# Substitutions in a minibinder against a bacterial nucleotidyl transferase domain

The target is a bacterial polymerase nucleotidyl transferase domain-containing protein.

Target sequence: MQPLFGLRTEELDIIRGILETAGPELERVAVFGSRAQGNYRPNSDLDLVLYGPLDEKSADRLWTLFQESPLPFSVDVKRYSAIVYLPLRQHIDQVAKPLFVHSAEGWVAEHDPDAAGAYHD

Starting binder, the first parent sequence: MSKEAKELLKILKKKLKRKGYKYNEELLEEAVEKVIESKEGSLDEMADFIVSVLEDKKLDEFSEEVEKEVIEFLKNQ

In silico complex, binder last:
Amino acid sequence: MQPLFGLRTEELDIIRGILETAGPELERVAVFGSRAQGNYRPNSDLDLVLYGPLDEKSADRLWTLFQESPLPFSVDVKRYSAIVYLPLRQHIDQVAKPLFVHSAEGWVAEHDPDAAGAYHD
Amino acid sequence: MSKEAKELLKILKKKLKRKGYKYNEELLEEAVEKVIESKEGSLDEMADFIVSVLEDKKLDEFSEEVEKEVIEFLKNQ
């Protein structure tokens, strides 16, 4: 079974734990870049786009936590609301795939069951 | 494709091929053409868009070099 975006279960747990430090202003997180497009290697960067009315300080804090984490790849974060350049926004809209959504039960994976190979043995 | 877009594309293809970096040629051409056609964004966002269509971004330092090249080109146009 292929892992979700090339991410192992322990890596997803680390990412979820970091996202749990964000307040309710972070509403959902999607993957873009090479991992969303299926042209990645295990150590390719993870490009995340953050949705919701979170501010720049909150996004910078998350970025710092990712840099301090034991993840074996770099994590880039980009606030969707801060993207002004239309071609970049349109590209992200076309390629971005949901990773997590914030719910009453915490951060829940929002992915295609077929693409969630990490859940299946 | 405009003369300006062809010039930027030539510069980027040369840099990418010299380093052995893999890329989708059609996606790069489309991104360059969109950037040059309107030039609506900040230099940083336009360069980020071009870099975002590259296939392998494992080499963060190389991505910064590509971003710098795009930014310098756009400043001088």

Every structure and effect described here is a computer prediction, and none has been confirmed by experiment.

1. Say we engineer p.Glu45Leu into helix 3 of the binder, where Glu45 packs against target Val84 and Tyr85 and hydrogen-bonds to their backbone. Gain, loss, or no real change in predicted binding? Result: Loss. No reliable pose emerges, perhaps because leucine's side chain cannot hydrogen-bond to this target loop.

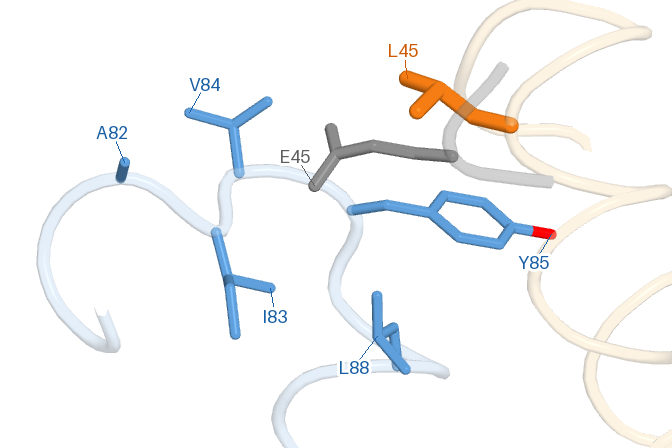
Binder p.Glu45Leu beside target Val84 and Tyr85, with the old side chain gray, the new one orange and target residues blue. These views use one predicted model apiece and draw its polar contacts as dashes; the text follows the consensus of the predictions, so the two can differ.

2. Binder Glu45 holds that loop, Asp56 forms a salt bridge with target Arg41, and Asp60 lies near the like-charged target Asp45. How would p.Glu45Asp/p.Asp56Leu/p.Asp60Glu change modelled engagement? Result: It leaves engagement about the same, and the parent sequence stays. The pose is uncertain, so contacts cannot explain why.

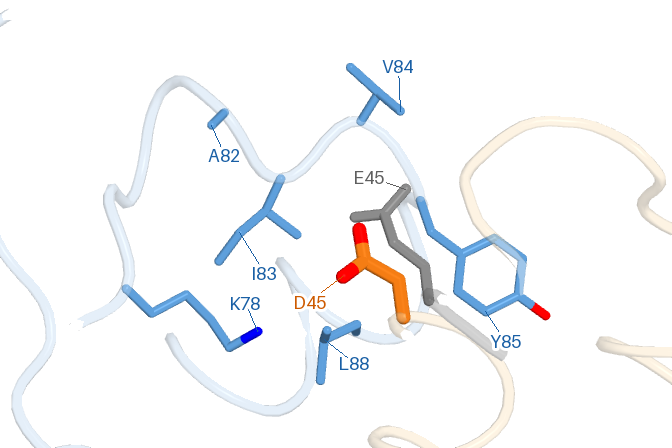
Binder p.Glu45Asp with target Lys78, Val84 and Tyr85.

3. Does p.Lys57Gly, replacing a helix 3 lysine that pairs with target Asp47, leave predicted binding unchanged? Result: No, binding goes up, and this design becomes the parent sequence. Gly57 makes no lasting contact, and binder Asp56 loses its bridge to target Arg41. However, binder Ser38 now hydrogen-bonds to target Tyr85, and Glu45 adds packing against target Ile83 and Leu88. Removing the lysine may let the binder settle better there.

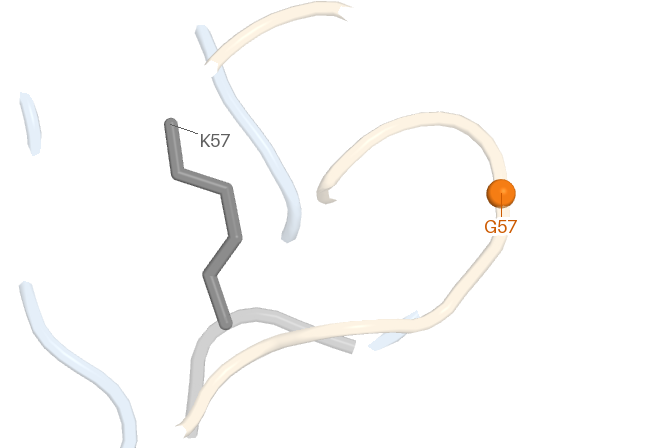
Binder p.Lys57Gly, with the old binder laid onto the new pose.

4. Say we introduce p.Met46Lys in helix 3, where methionine rests against target Tyr85. Gain, loss, or no real change in predicted binding? Result: No real change, and the substitution is not kept. Lys46 still meets target Tyr85, probably because its hydrocarbon stem can stand in for methionine.

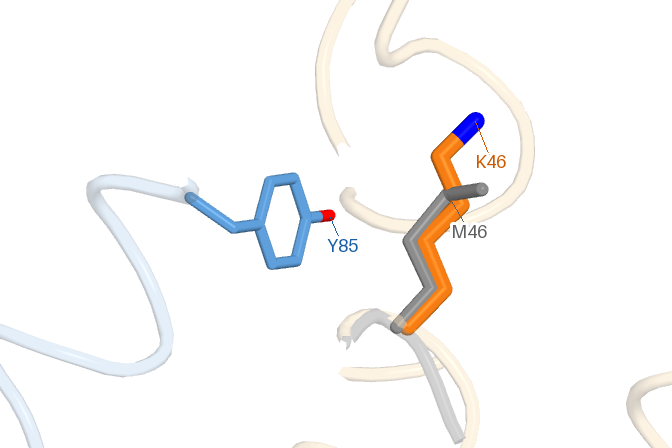
Binder p.Met46Lys with target Tyr85.

5. In binder helix 3, Glu45 holds the target loop, Phe49 nestles among target Tyr85, Pro87, Leu88 and His91, and Asp56 touches target Gln37. How would p.Glu45Val/p.Phe49Val/p.Asp56His change modelled engagement? Result: It weakens engagement greatly, leaving no dependable pose. Valine offers neither glutamate's hydrogen bonds nor phenylalanine's broad surface, though the individual effects cannot be separated.

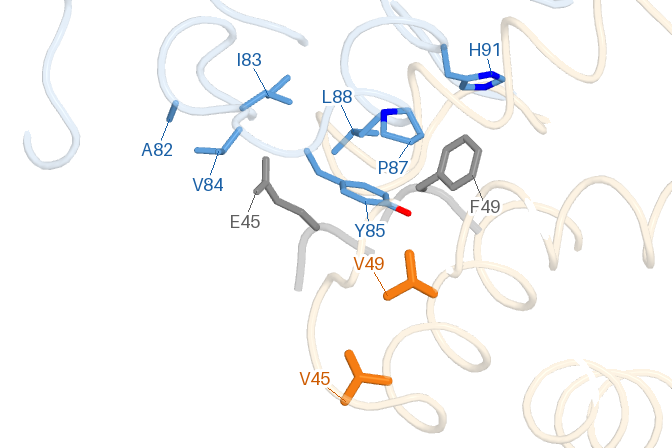
Binder p.Glu45Val/p.Phe49Val laid onto the earlier pose, with target Tyr85, Pro87, Leu88 and His91.

6. Does p.Glu45Gly, removing the side chain bonded to the backbone of target Val84 and Tyr85, leave predicted binding unchanged? Result: No, binding goes down sharply. The binder cannot be placed with confidence. Glycine likely forfeits both hydrogen bonding and packing, and may loosen helix 3.

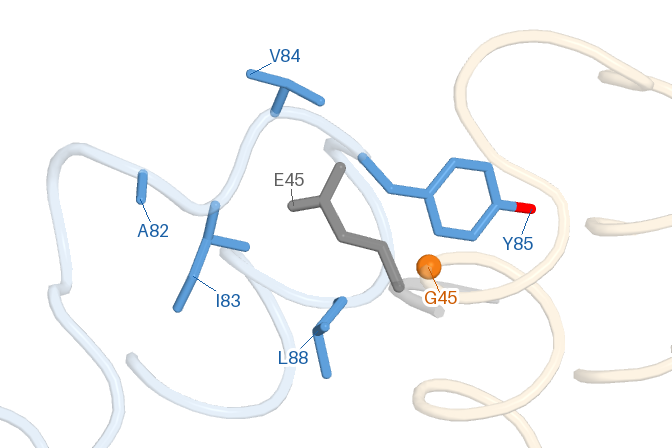
Binder p.Glu45Gly with target Ile83, Val84, Tyr85 and Leu88.

7. Say we make p.Ser38Phe/p.Phe49Leu/p.Asp56Thr. Ser38 in binder helix 2 hydrogen-bonds to target Tyr85, Phe49 fills the neighboring patch, and Asp56 meets target Gln37. Gain, loss, or no real change in predicted binding? Result: Loss. The binder shifts: Phe38 finds no steady partner, Leu49 retains only target Tyr85, and Thr56 grazes target His91. Leucine's smaller reach may be part of the cost.

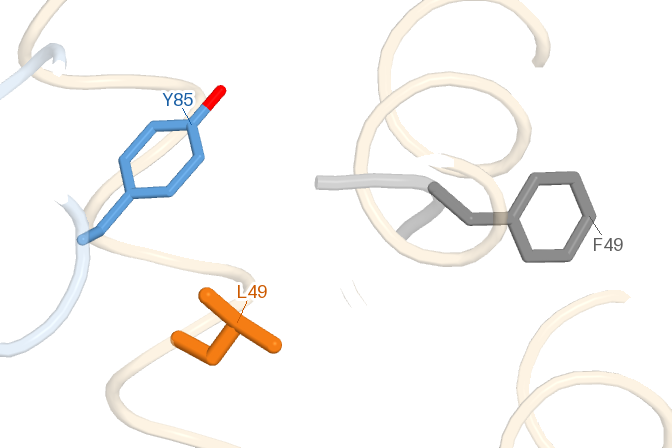
Binder p.Phe49Leu near target Tyr85, with the old binder laid onto the new pose.

8. Ser52 in binder helix 3 makes a backbone hydrogen bond with target His91. How would p.Ser52Asp change modelled engagement? Result: It leaves engagement essentially unchanged and is not carried forward. Asp52 lies against target Phe32. Binder Asp60 trades target Arg41 for the backbone of target Asp45, while Ser38 loses its bond to target Tyr85, so gains and losses may cancel.

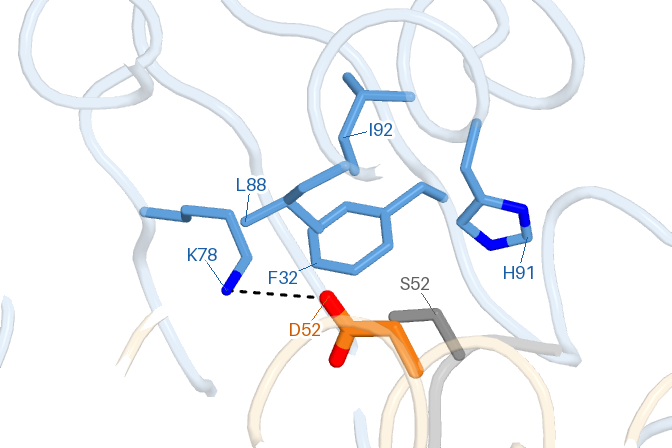
Binder p.Ser52Asp with target Phe32 and His91.

9. Binder Glu45 grips the target loop, Asp56 touches target Gln37, and loop residue Asp60 bonds with target Arg41 and Ser44. Does p.Glu45Met/p.Asp56Ile/p.Asp60Glu leave predicted binding unchanged? Result: No, binding falls steeply, with no trustworthy pose. Another nonpolar residue at binder position 45 is a plausible cause, but the other substitutions may contribute.

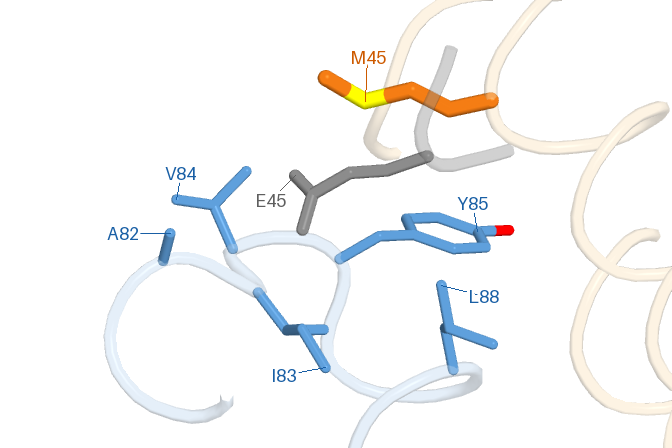
Binder p.Glu45Met with target Val84, Tyr85 and Leu88.

10. Say we engineer p.Lys34Met into helix 2, where lysine only brushes target Tyr85. Gain, loss, or no real change in predicted binding? Result: A large loss. The pose becomes uncertain, which so faint an original contact does not explain.

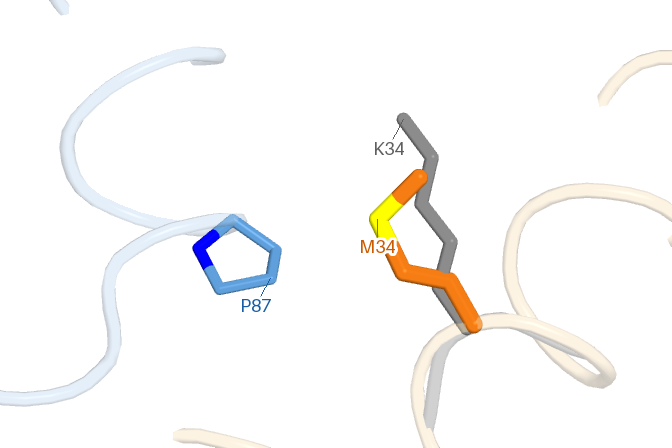
Binder p.Lys34Met laid onto the earlier pose, near target Pro87.

11. Binder Ser38 hydrogen-bonds with target Tyr85, Glu45 with the backbone of target Val84 and Tyr85, and Ser52 with target His91. How would p.Ser38Glu/p.Glu45Gln/p.Ser52Asn change modelled engagement? Result: It strengthens engagement greatly, giving the new parent sequence. Glu38 has no stable contact, Gln45 keeps the backbone bonds and adds target Ala82, and Asn52 hydrogen-bonds and packs with target His91. The pose moves, and binder Asp60 releases its partners. Salt bridges now link binder Arg18 to target Asp45, and binder Lys19 to target Asp45 and Asp47. Glutamine's amide can donate as well as accept hydrogen bonds, which may suit exposed backbone, but no substitution can be credited alone.

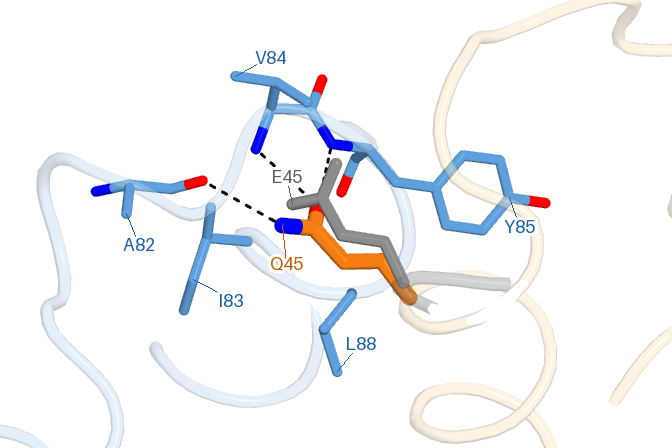
Binder p.Glu45Gln with target Ala82, Val84 and Tyr85.

12. Binder loop residue Glu40 skims target Tyr85, while Asn24 in a loop and Lys68 in helix 4 have no steady partners. Does p.Asn24Ser/p.Glu40Asn/p.Lys68Gln leave predicted binding unchanged? Result: No, binding goes far down. These positions engage no differently, yet binder Glu55, Asp56 and Lys58 lose packing with target Gly33, Val95 and Gln37, respectively. The effect seems indirect.

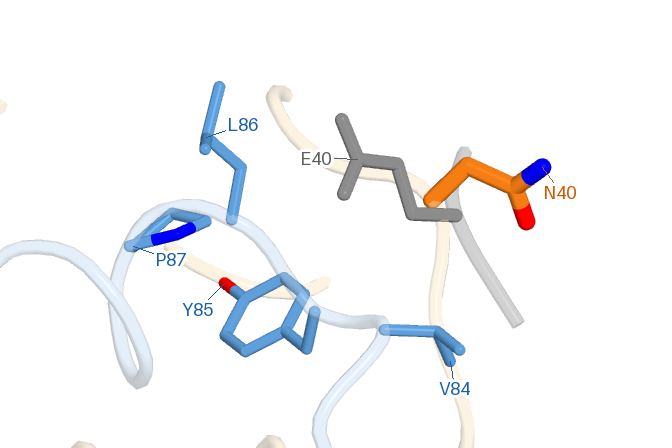
Binder p.Glu40Asn with target Val84 through Pro87.

13. Say we introduce p.Ser63Lys at a loop position without lasting target contact. Gain, loss, or no real change in predicted binding? Result: A large loss. Lys63 finds no partner either, but binder Lys58 slips from target Gln37 and Asn39, and binder Phe73 from target Pro87. No direct contact explains this.

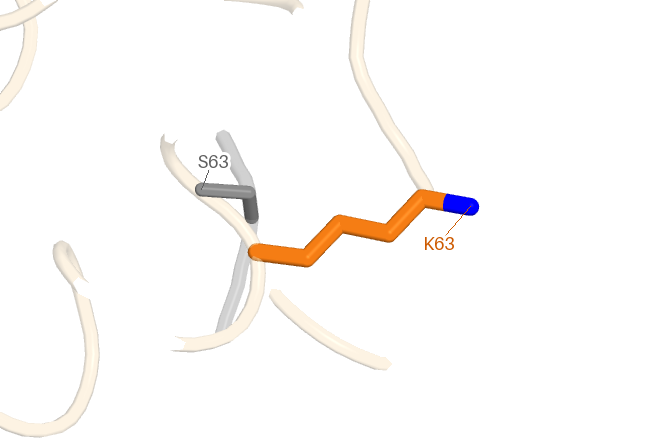
Close-up of binder p.Ser63Lys.

14. Binder Glu30 in helix 2 and Ser63 lack steady target contacts, and Glu40 grazes target Tyr85. How would p.Glu30Lys/p.Glu40Pro/p.Ser63Lys change modelled engagement? Result: It weakens engagement greatly. The new residues touch as little as the old. Despite new contacts elsewhere, binder Gln45 loses target Ile83, and binder Glu55 loses target Gly33 and Ser34. Given its effect alone, p.Ser63Lys could account for the drop.

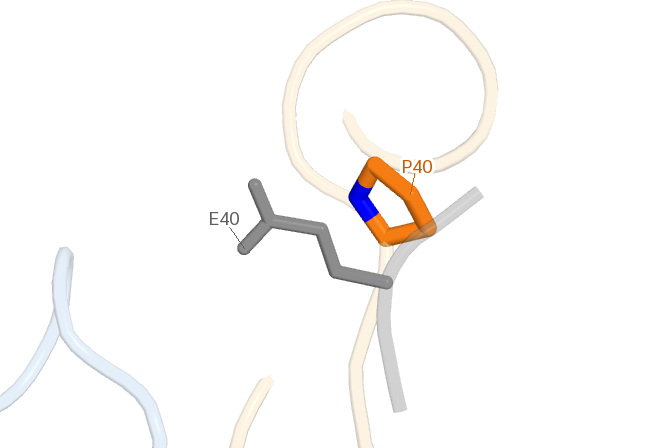
Binder p.Glu40Pro, with the old binder laid onto the new pose.

15. Binder Glu40 brushes target Tyr85, Glu55 in helix 3 rests on target Gly33 and Ser34, and loop residue Lys58 lies against target Gln37 and Asn39. Does p.Glu40Ser/p.Glu55Ala/p.Lys58Ala leave predicted binding unchanged? Result: No, binding goes down. The new residues make only glancing contact, the binder moves, and its Arg18 and Lys19 salt bridges disappear. The longer side chains may help hold that edge in place.

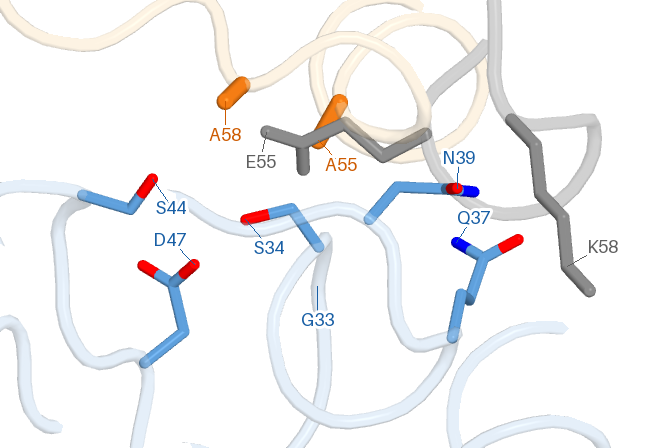
Binder p.Glu55Ala/p.Lys58Ala with target Gly33, Ser34, Gln37 and Asn39.

16. Say we make p.Tyr21Asn/p.Glu40Ala/p.Lys58Ser in the binder's loops. Tyr21 lightly touches target Ser34, Glu40 skims target Tyr85, and Lys58 meets target Gln37 and Asn39. Gain, loss, or no real change in predicted binding? Result: A large loss, without a reliable pose. Shortening Lys58 may contribute, but its share is unknown.

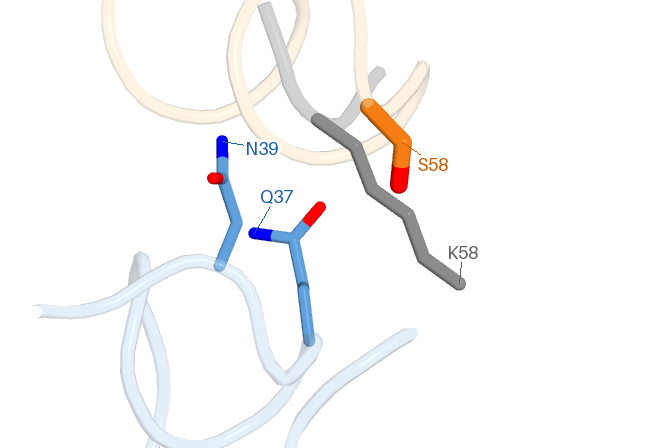
Binder p.Lys58Ser with target Gln37 and Asn39.

17. How would p.Lys58Gly alone, removing the side chain lying against target Gln37 and Asn39, change modelled engagement? Result: It weakens engagement. Gly58 scarcely reaches target Asn39. The binder repositions, gaining contacts at target Tyr85 and Pro87 but losing its Arg18 and Lys19 salt bridges. This suggests that Lys58 helps set the orientation those bridges need.

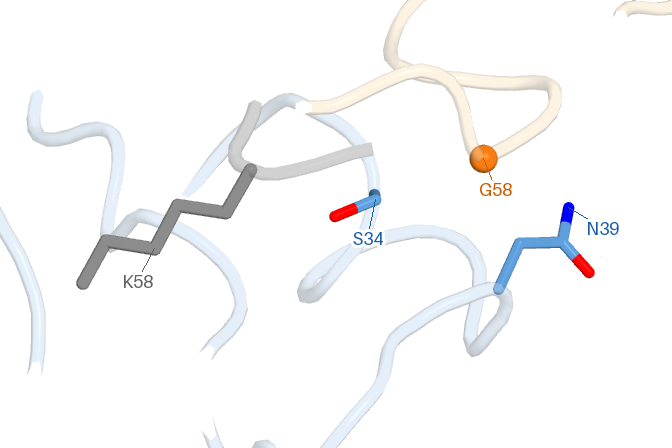
Binder p.Lys58Gly near target Ser34 and Asn39, with the old binder laid onto the new pose.

18. Binder Met46 leans on target Tyr85, Lys58 meets target Gln37 and Asn39, and the terminal Gln77 hydrogen-bonds to target Gln90. Does p.Met46Trp/p.Lys58Ser/p.Gln77Leu leave predicted binding unchanged? Result: No, binding drops sharply, and the pose is unresolved. Crowding by tryptophan, lost lysine packing and a missing hydrogen bond are all possible causes.

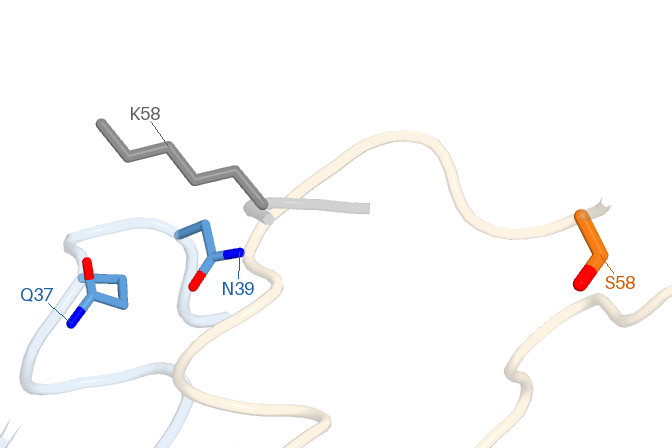
Binder p.Lys58Ser laid onto the earlier pose, with target Gln37 and Asn39.

Design 11 is the best overall, carrying p.Ser38Glu/p.Glu45Gln/p.Ser52Asn/p.Lys57Gly. It is predicted to bind far better than the starting binder, with a confidently modelled interface.

Final sequence: MSKEAKELLKILKKKLKRKGYKYNEELLEEAVEKVIEEKEGSLDQMADFIVNVLEDGKLDEFSEEVEKEVIEFLKNQ

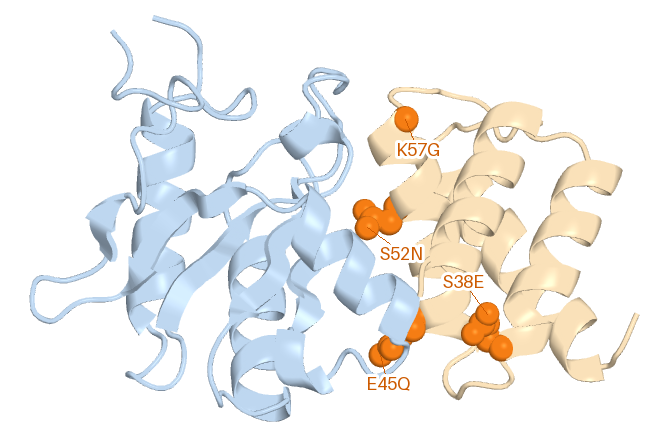
The final complex, with the target pale blue, the binder pale orange and side chains that differ from the start as orange spheres.

The predictions favor a binder whose helix 3 holds the target's surface from Ala82 to His91. Binder position 45 suits a polar side chain long enough to hydrogen-bond to the loop backbone, such as glutamate or, in the best design, glutamine. Alongside it, the favored binder has an aromatic ring at 49, a long flexible side chain at 46, an amide at 52 facing target His91, and Asp48 paired with target Lys78, although most of these are not tested alone. Glycine is preferred to lysine at binder position 57.

At the edges, the predictions favor positive binder residues at 18 and 19 opposite target Asp45 and Asp47, and binder Lys58 against target Gln37 and Asn39. They disfavor glycine or nonpolar residues at binder position 45, a short side chain at 58 and, less certainly, a smaller one at 49. They also disfavor p.Lys34Met and p.Ser63Lys, so a position with little target contact is not necessarily free to change.